# Fitting an antibody Fv to a bacterial methyltransferase DNA-binding domain

The chemical problem at this site was a mixed surface: a short stretch of loop and helix where acidic and basic side chains sat beside hydrophobic ones. Covering a nonpolar patch is usually favorable, but stripping water from a neighboring charge is costly unless the binder supplies a partner. The target was a bacterial methylated-DNA-[protein]-cysteine S-methyltransferase DNA binding domain-containing protein, possibly just one domain of it.

Target sequence: MNKFTERTIKIILSIPAGKIMTYGQIARLAGNPRAARQVVRILHAISHIHHLPWHRVVNAKGEIAIKDDESRFIQVALLKKEGVEFDGNGRILMEKYLNEPDEIDFREKGS

Starting Fv: VH: EVQLVESGGGLVQPGGSLKLSCAASGFTFSDYAFNWVRQAPGKGLEWVARISSKEYNYDTYYADSVKDRFTISRDDSKNTAYLQMNNLKTEDTAVYYCARLDIERWWRLDYWGQGTLVTVSS VL: QTVVTQEPSLTVSPGGTVTLTCGSSTGAVTLLNLPNWVQQKPGQAPRGLIGSMNEKLSGTPARFSGSLLGGKAALTLSGVQPEDEAEYYCLLHQNGLAVFGGGTKLTVL

Predicted complex (target, then binder):
Amino acid sequence: MNKFTERTIKIILSIPAGKIMTYGQIARLAGNPRAARQVVRILHAISHIHHLPWHRVVNAKGEIAIKDDESRFIQVALLKKEGVEFDGNGRILMEKYLNEPDEIDFREKGS
Amino acid sequence: EVQLVESGGGLVQPGGSLKLSCAASGFTFSDYAFNWVRQAPGKGLEWVARISSKEYNYDTYYADSVKDRFTISRDDSKNTAYLQMNNLKTEDTAVYYCARLDIERWWRLDYWGQGTLVTVSS
Amino acid sequence: QTVVTQEPSLTVSPGGTVTLTCGSSTGAVTLLNLPNWVQQKPGQAPRGLIGSMNEKLSGTPARFSGSLLGGKAALTLSGVQPEDEAEYYCLLHQNGLAVFGGGTKLTVL
């Protein structure tokens, strides 16, 4: 597994319940601000294996970007269960719920 | 009163085609998703296909057993969902039900039609 | 491929309580599987009973209750009536697909 993927997993696992992050924000923090689509691919490929809180990741507009009806419904339902509010256009109130970590420590422990 | 009425079933030879219709009334059609579910004689229920609501962009989903042979569609101006069935096989013999799906009420399958029989036989 | 497993048959006395279960071959059943319960009486079309969050149809009697129990979806009938004799199907969702269980034939004796 490459370093970008490992960092992406760590960032997503760090998102608290009731908070969200954007694909672009995660890509930037993982070391490649141009790799938002790669974050989408990682989430799609490995969320079920690592039990990632994939539902806490949205696009920059605060919209649910997932296309299929099952996953979109589940994402909205899980976010609402965590107390996340949506406006009348189906967008998350980003100013309230965006998780903005200052820095994430990727150092490997005692290997 | 919510009603779903299936039609278009009949006898067809293997390799043939049929198009089923599910005519709906008593509710705002575009707000709901629809499933086709079939039941072979003496057997249990088998999910066939789903078409989502307007909010979910009318996306379509198929059971592996019918993928590439069946096409689900809808015409909201006619309050009707459809199932185009091509390259029919004897194992496709069943009563075909249309069922309304309320995604926003936690995916509740609430109303079902009475079914239409499809028989695939030489 | 996901296999959904239900008890093939159960028997209960009138007025009794019975719980039907619905398990998945892929792991524990959660609300993310969007479990649904469907009733079918002999010679009739199926009818919806309960959605995932105990979302009952208006015609679903109060004696029916949906829950999650021990990693399975569960349908509990409390105070069973003779007209509850039917086949009960569980439907689970995963990865855009839906799979019915084999159905439980409930006999009321």

All structures and binding changes here came from a computational model judging predicted interfaces, and none was measured. HC and LC mark the antibody's heavy and light chains, each numbered sequentially as shown rather than by an antibody scheme. Each round made one change to the working design, meaning the best variant so far, and was compared with it.

## HC CDR2 and CDR3

Round 1 tried HC R50L, which ranked worse than the start. The change replaced a long, positively charged side chain in CDR2 with a shorter hydrocarbon. Neither version could be placed reliably on the target, so no contact could account for the drop.

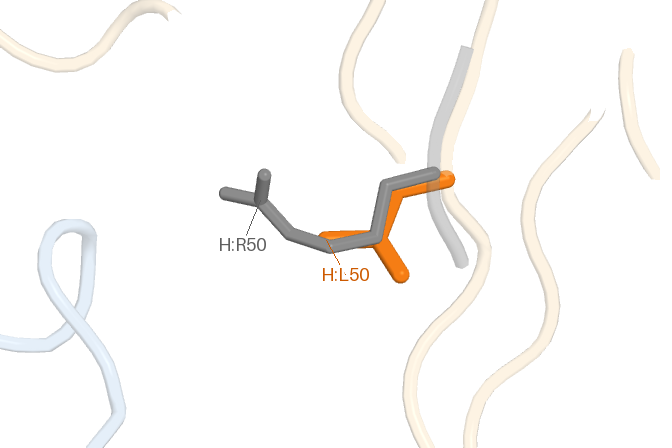
HC R50L is shown with the old binder laid onto the new pose, the old side chain gray and the new one orange, while target residues, blue in these close-ups, are too distant to be drawn. In every panel, a dashed line is a polar contact in that particular model; some don't hold up in repeat predictions, and the text doesn't count them.

In round 2, HC S52W scored below the start. A small hydroxyl side chain gave way to a bulky indole in the same loop. Crowding or the loss of a polar group was plausible, but without a dependable pose for either design, both remained guesses.

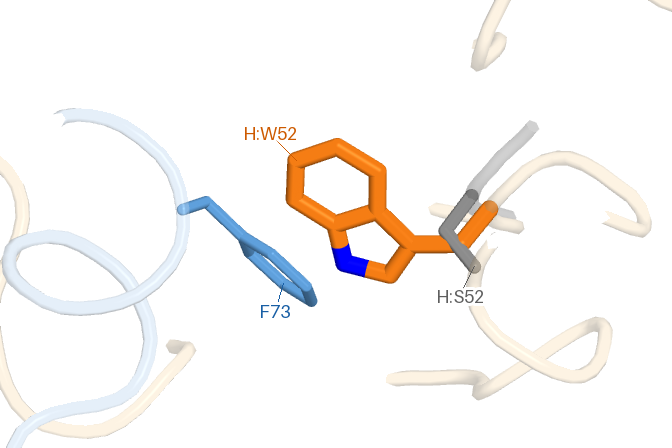
HC S52W is shown with target Phe73, the old binder laid onto the new pose.

Round 3 made HC W106G, and it ranked far better. With tryptophan at this CDR3 position the Fv had no settled placement. With glycine it gained one, although HC Gly106 itself only grazed target Phe73. The benefit was therefore probably indirect: removing the indole may have cleared an obstruction, or let the loop take a shape that brought its neighbors to the target. This variant became the working design.

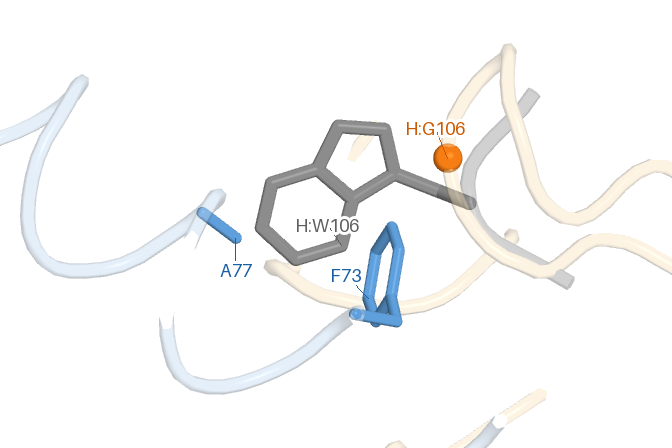
HC W106G is shown with target Phe73 and Ala77.

HC S52T, in round 4, scored far below the working design. HC Ser52 had formed a hydrogen bond with target Asp69, and with threonine the pose became uncertain. Threonine kept a hydroxyl, but its extra methyl may have crowded the site or turned that hydroxyl away from the carboxylate. Together with the tryptophan result, this suggested a position with little spare room.

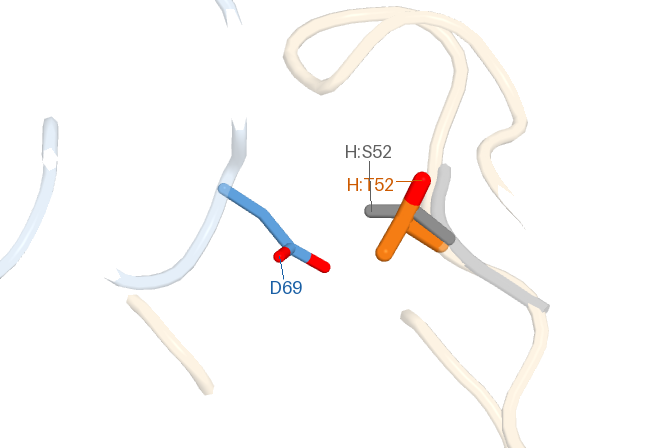
HC S52T is shown with target Asp69, the variant laid onto the earlier design's pose.

Round 5 brought HC R50Y, which ranked far worse. HC Arg50 had made a salt bridge with target Asp69, whereas the tyrosine variant had no trustworthy placement. Tyrosine can donate a hydrogen bond but cannot balance a negative charge. Leucine had also removed the positive charge, so that loss was a reasonable explanation for both results.

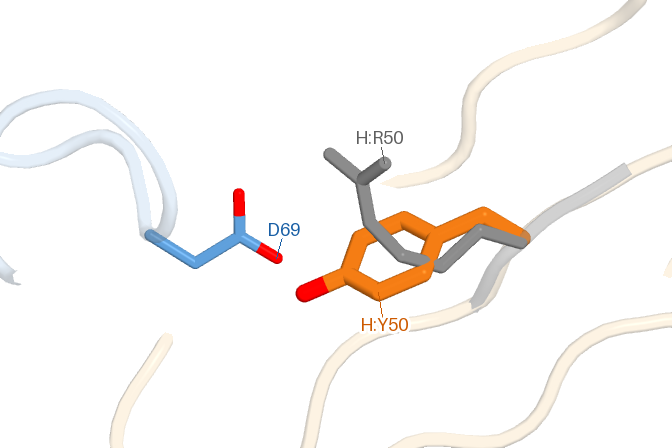
HC R50Y appears beside target Asp69, with the variant superimposed on the earlier design's pose.

With HC W107N in round 6, the design scored far below the working design. HC Trp107 had rested against target Asp69, Glu70 and Phe73, spanning the acidic and aromatic parts of the site. The asparagine variant gave no reliable pose, probably because a small amide could not replace that broad surface. Neighboring tryptophans thus behaved very differently: the predictions favored removing one and keeping the other.

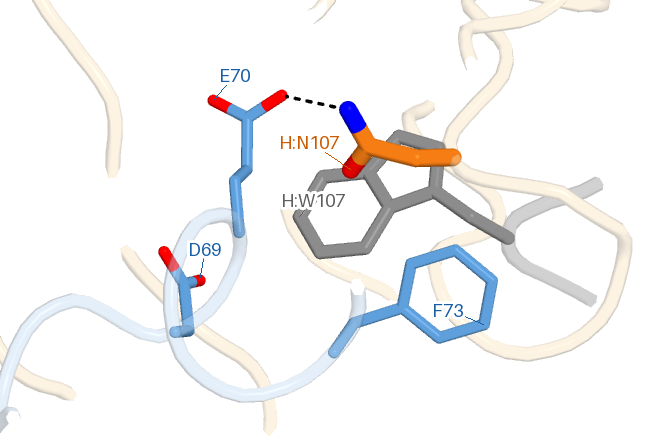
HC W107N is shown with target Asp69, Glu70 and Phe73.

## LC CDR2 and HC CDR3 along the target helix

Round 7 tested LC S52V and ranked about level with the working design. Serine and valine both lay against target Phe73, so the hydroxyl seemed dispensable. Elsewhere, HC Tyr61 gained a hydrogen bond to target Asp68, and LC Leu31 picked up target Ala77 and Leu78. These additions brought no clear predicted advantage, and LC Ser52 stayed.

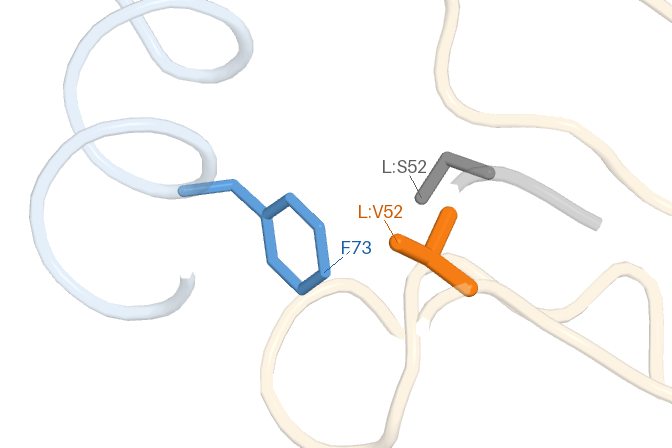
LC S52V is shown next to target Phe73.

In round 8, HC G106Y ranked worse. Tyrosine, like glycine, only brushed target Phe73, so its ring added bulk with almost no new packing of its own. HC Ser52 gained packing against target Asp69, but the contacts did not explain the decline. A cost in loop shape or space would fit both this result and the original tryptophan.

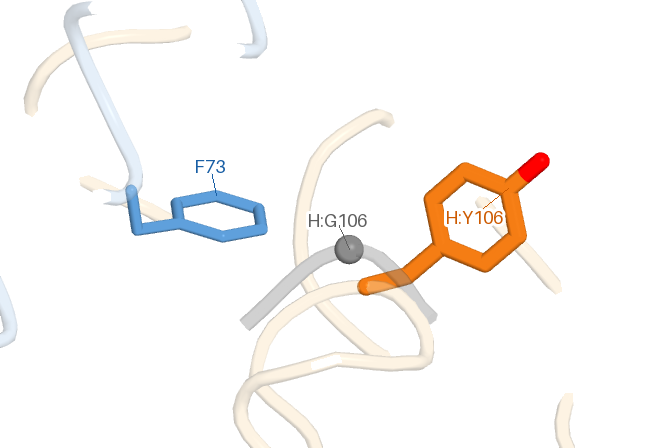
HC G106Y is shown with target Phe73.

HC G106L followed in round 9 and scored below the working design. Leucine also made only glancing contact with target Phe73, while HC Ile103 and LC Ser52 lost their packing on that ring. HC Tyr56 gained contact with target Lys67 and a hydrogen bond to target Arg72, which suggested a shifted interface. Glycine had outranked tryptophan, tyrosine and leucine, plausibly through its small size or backbone freedom, and it was retained.

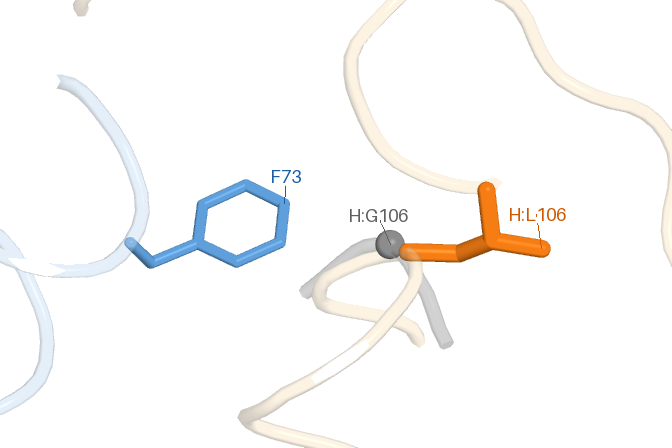
HC G106L appears alongside target Phe73.

Round 10 introduced LC M53F, which ranked better. Methionine had contacted only target Ala77, whereas phenylalanine reached target Phe73, Ala77, Leu78 and Lys81. LC Leu32 also gained contact with target Leu78. The residues under the new ring lay on successive turns of the helix and offered plenty of nonpolar surface, since even lysine has a long hydrocarbon stem. A flat, rigid ring probably covered that face more fully than a narrow, flexible thioether. LC M53F joined HC W106G in the working design.

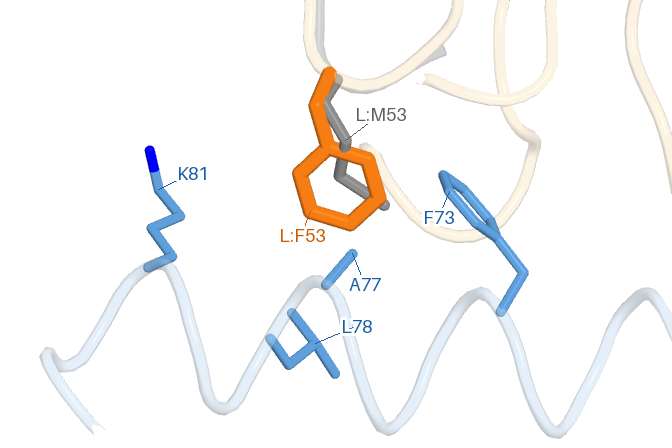
LC M53F is shown with target Phe73, Ala77, Leu78 and Lys81.

HC I103M, the change in round 11, scored below this updated design. Isoleucine had packed against target Asp69 and Phe73, but methionine kept only Asp69. LC Ser52 also lost target Phe73 and LC Leu32 lost target Leu78, although HC Tyr56 gained target Lys67. Hydrophobicity alone was apparently insufficient, and isoleucine's compact, branched shape may have helped seat both chains against the helix.

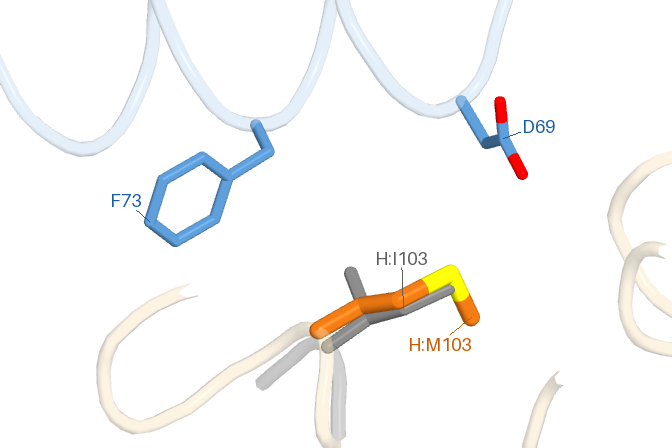
HC I103M is shown with target Asp69 and Phe73.

## The HC residues around target Asp69

Round 12 repeated HC R50Y, now with LC Phe53 present, and it ranked far worse. The salt bridge from HC Arg50 to target Asp69 was removed, and no dependable pose remained. Broader LC packing apparently could not make up for taking away that aspartate's charged partner.

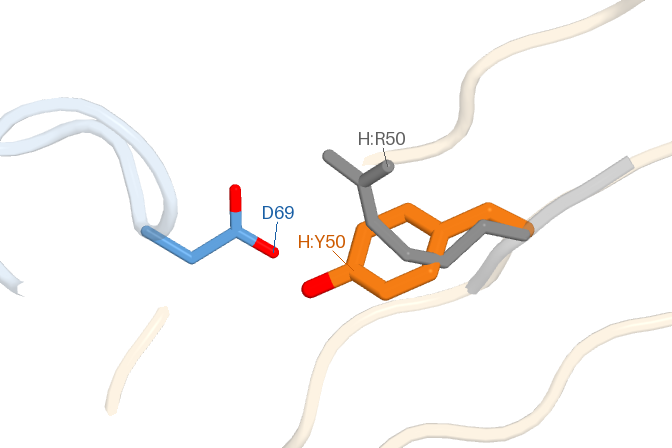
HC R50Y is drawn with target Asp69, the variant overlaid on the earlier design's pose.

In round 13, HC W107R scored far below the working design. Tryptophan's contacts with target Asp69, Glu70 and Phe73 gave way to an uncertain placement. Arginine might have seemed a natural partner for the acidic residues, but both it and asparagine fared badly. The likelier requirement was a broad aromatic face that could also lie against target Phe73.

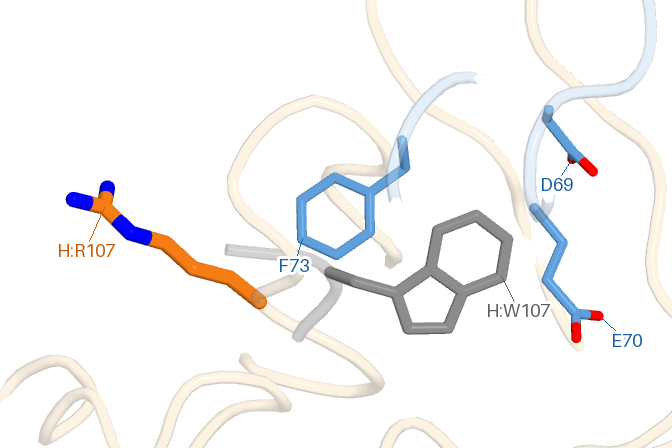
HC W107R is shown with target Asp69, Glu70 and Phe73, the variant laid onto the earlier design's pose.

Round 14 made HC Y56E, which ranked far worse. HC Tyr56 had lain across target Asp68, Asp69 and Arg72, where the loop entered the helix. The glutamate variant could not be placed with confidence. It lacked the ring and would have brought a negative charge toward the aspartates, which probably outweighed any attraction to the arginine.

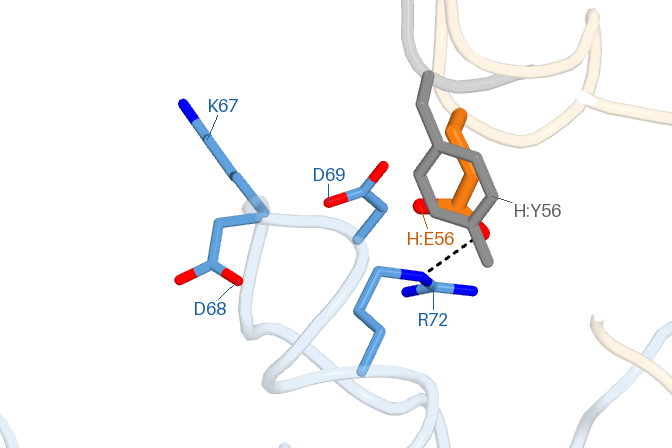
HC Y56E is shown with target Lys67, Asp68, Asp69 and Arg72.

For round 15 the change was HC Y56H, and it scored far below the working design. Histidine still packed against target Asp69 and Arg72 and added a hydrogen bond to the backbone of target Lys67. However, it no longer reached target Asp68, while HC Ile103 lost target Asp69 and LC Phe53 lost target Lys81. Both replacements suggested that tyrosine's larger ring mattered, and that a new hydrogen bond was a poor trade for its coverage.

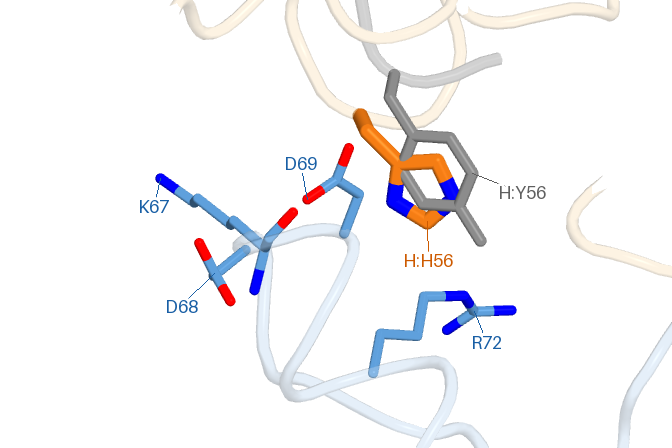
HC Y56H appears among target Lys67, Asp68, Asp69 and Arg72.

## The CDR2 loops at target Arg72 and Phe73

Round 16 tried HC E55S, which roughly tied with the working design. Glutamate had formed a salt bridge with target Arg72, and serine made no consistent target contact. That bridge therefore seemed to contribute little, unlike the one from HC Arg50. Water can compete well for charged groups, which may explain why an ion pair was lost so cheaply. The change was not carried forward.

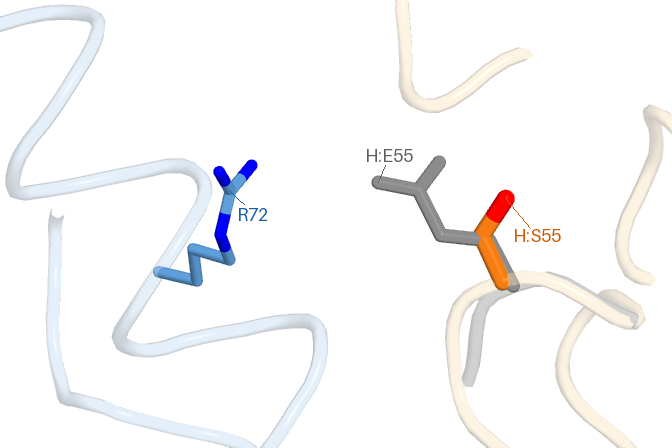
HC E55S is shown with target Arg72.

LC S52I, in round 17, ranked far worse. LC Ser52 had sat against target Phe73, and isoleucine left the complex without a reliable pose. Since valine had been tolerated, the extra carbon may have exceeded the available space. Valine had been tested beside LC Met53, though, so the neighboring LC Phe53 could also have tightened the fit.

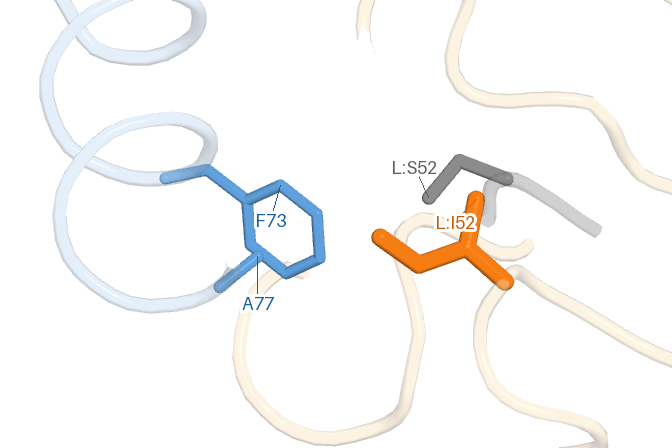
LC S52I is shown with target Phe73 and Ala77.

## The whole interface

The best design overall was HC W106G + LC M53F. It ranked far better than the start, and its interface was predicted with moderate confidence.

Final Fv: VH: EVQLVESGGGLVQPGGSLKLSCAASGFTFSDYAFNWVRQAPGKGLEWVARISSKEYNYDTYYADSVKDRFTISRDDSKNTAYLQMNNLKTEDTAVYYCARLDIERGWRLDYWGQGTLVTVSS VL: QTVVTQEPSLTVSPGGTVTLTCGSSTGAVTLLNLPNWVQQKPGQAPRGLIGSFNEKLSGTPARFSGSLLGGKAALTLSGVQPEDEAEYYCLLHQNGLAVFGGGTKLTVL

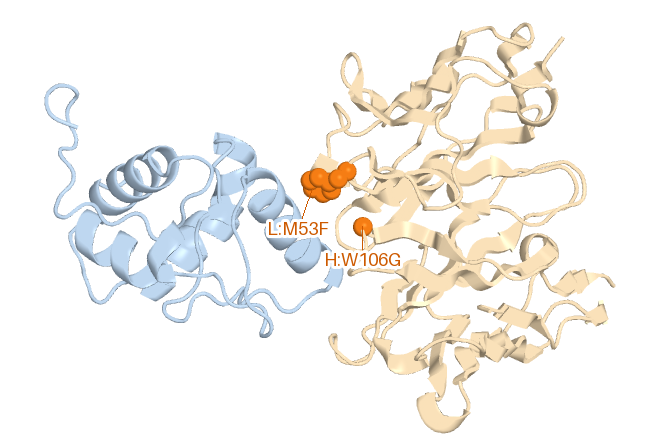
The whole final complex is shown with the target pale blue, the binder pale orange and the changes HC W106G + LC M53F as orange spheres.

At the acidic end of the site, the predictions favored a close fit around target Asp69: a positive charge from HC Arg50, a small hydroxyl from HC Ser52 and a large aromatic ring from HC Tyr56. The broad indole of HC Trp107 and the branched HC Ile103 linked that region to target Phe73, while glycine ranked best of the residues tried at HC position 106. The salt bridge from HC Glu55 appeared optional.

Along the helix, the predictions favored phenylalanine at LC position 53, covering target Phe73, Ala77, Leu78 and Lys81, with a small residue at LC position 52. LC Leu31, Leu32 and Leu34 added packing, and the backbone of LC Gly96 hydrogen-bonded to target Glu70, but those positions were never varied.

For predicted binding, the changes to avoid were removing the charge at HC position 50, replacing the rings at HC positions 56 and 107 with smaller or charged groups, and trading HC Ile103 for methionine. The predictions also disfavored added bulk at HC positions 52 and 106, and a side chain as large as isoleucine at LC position 52.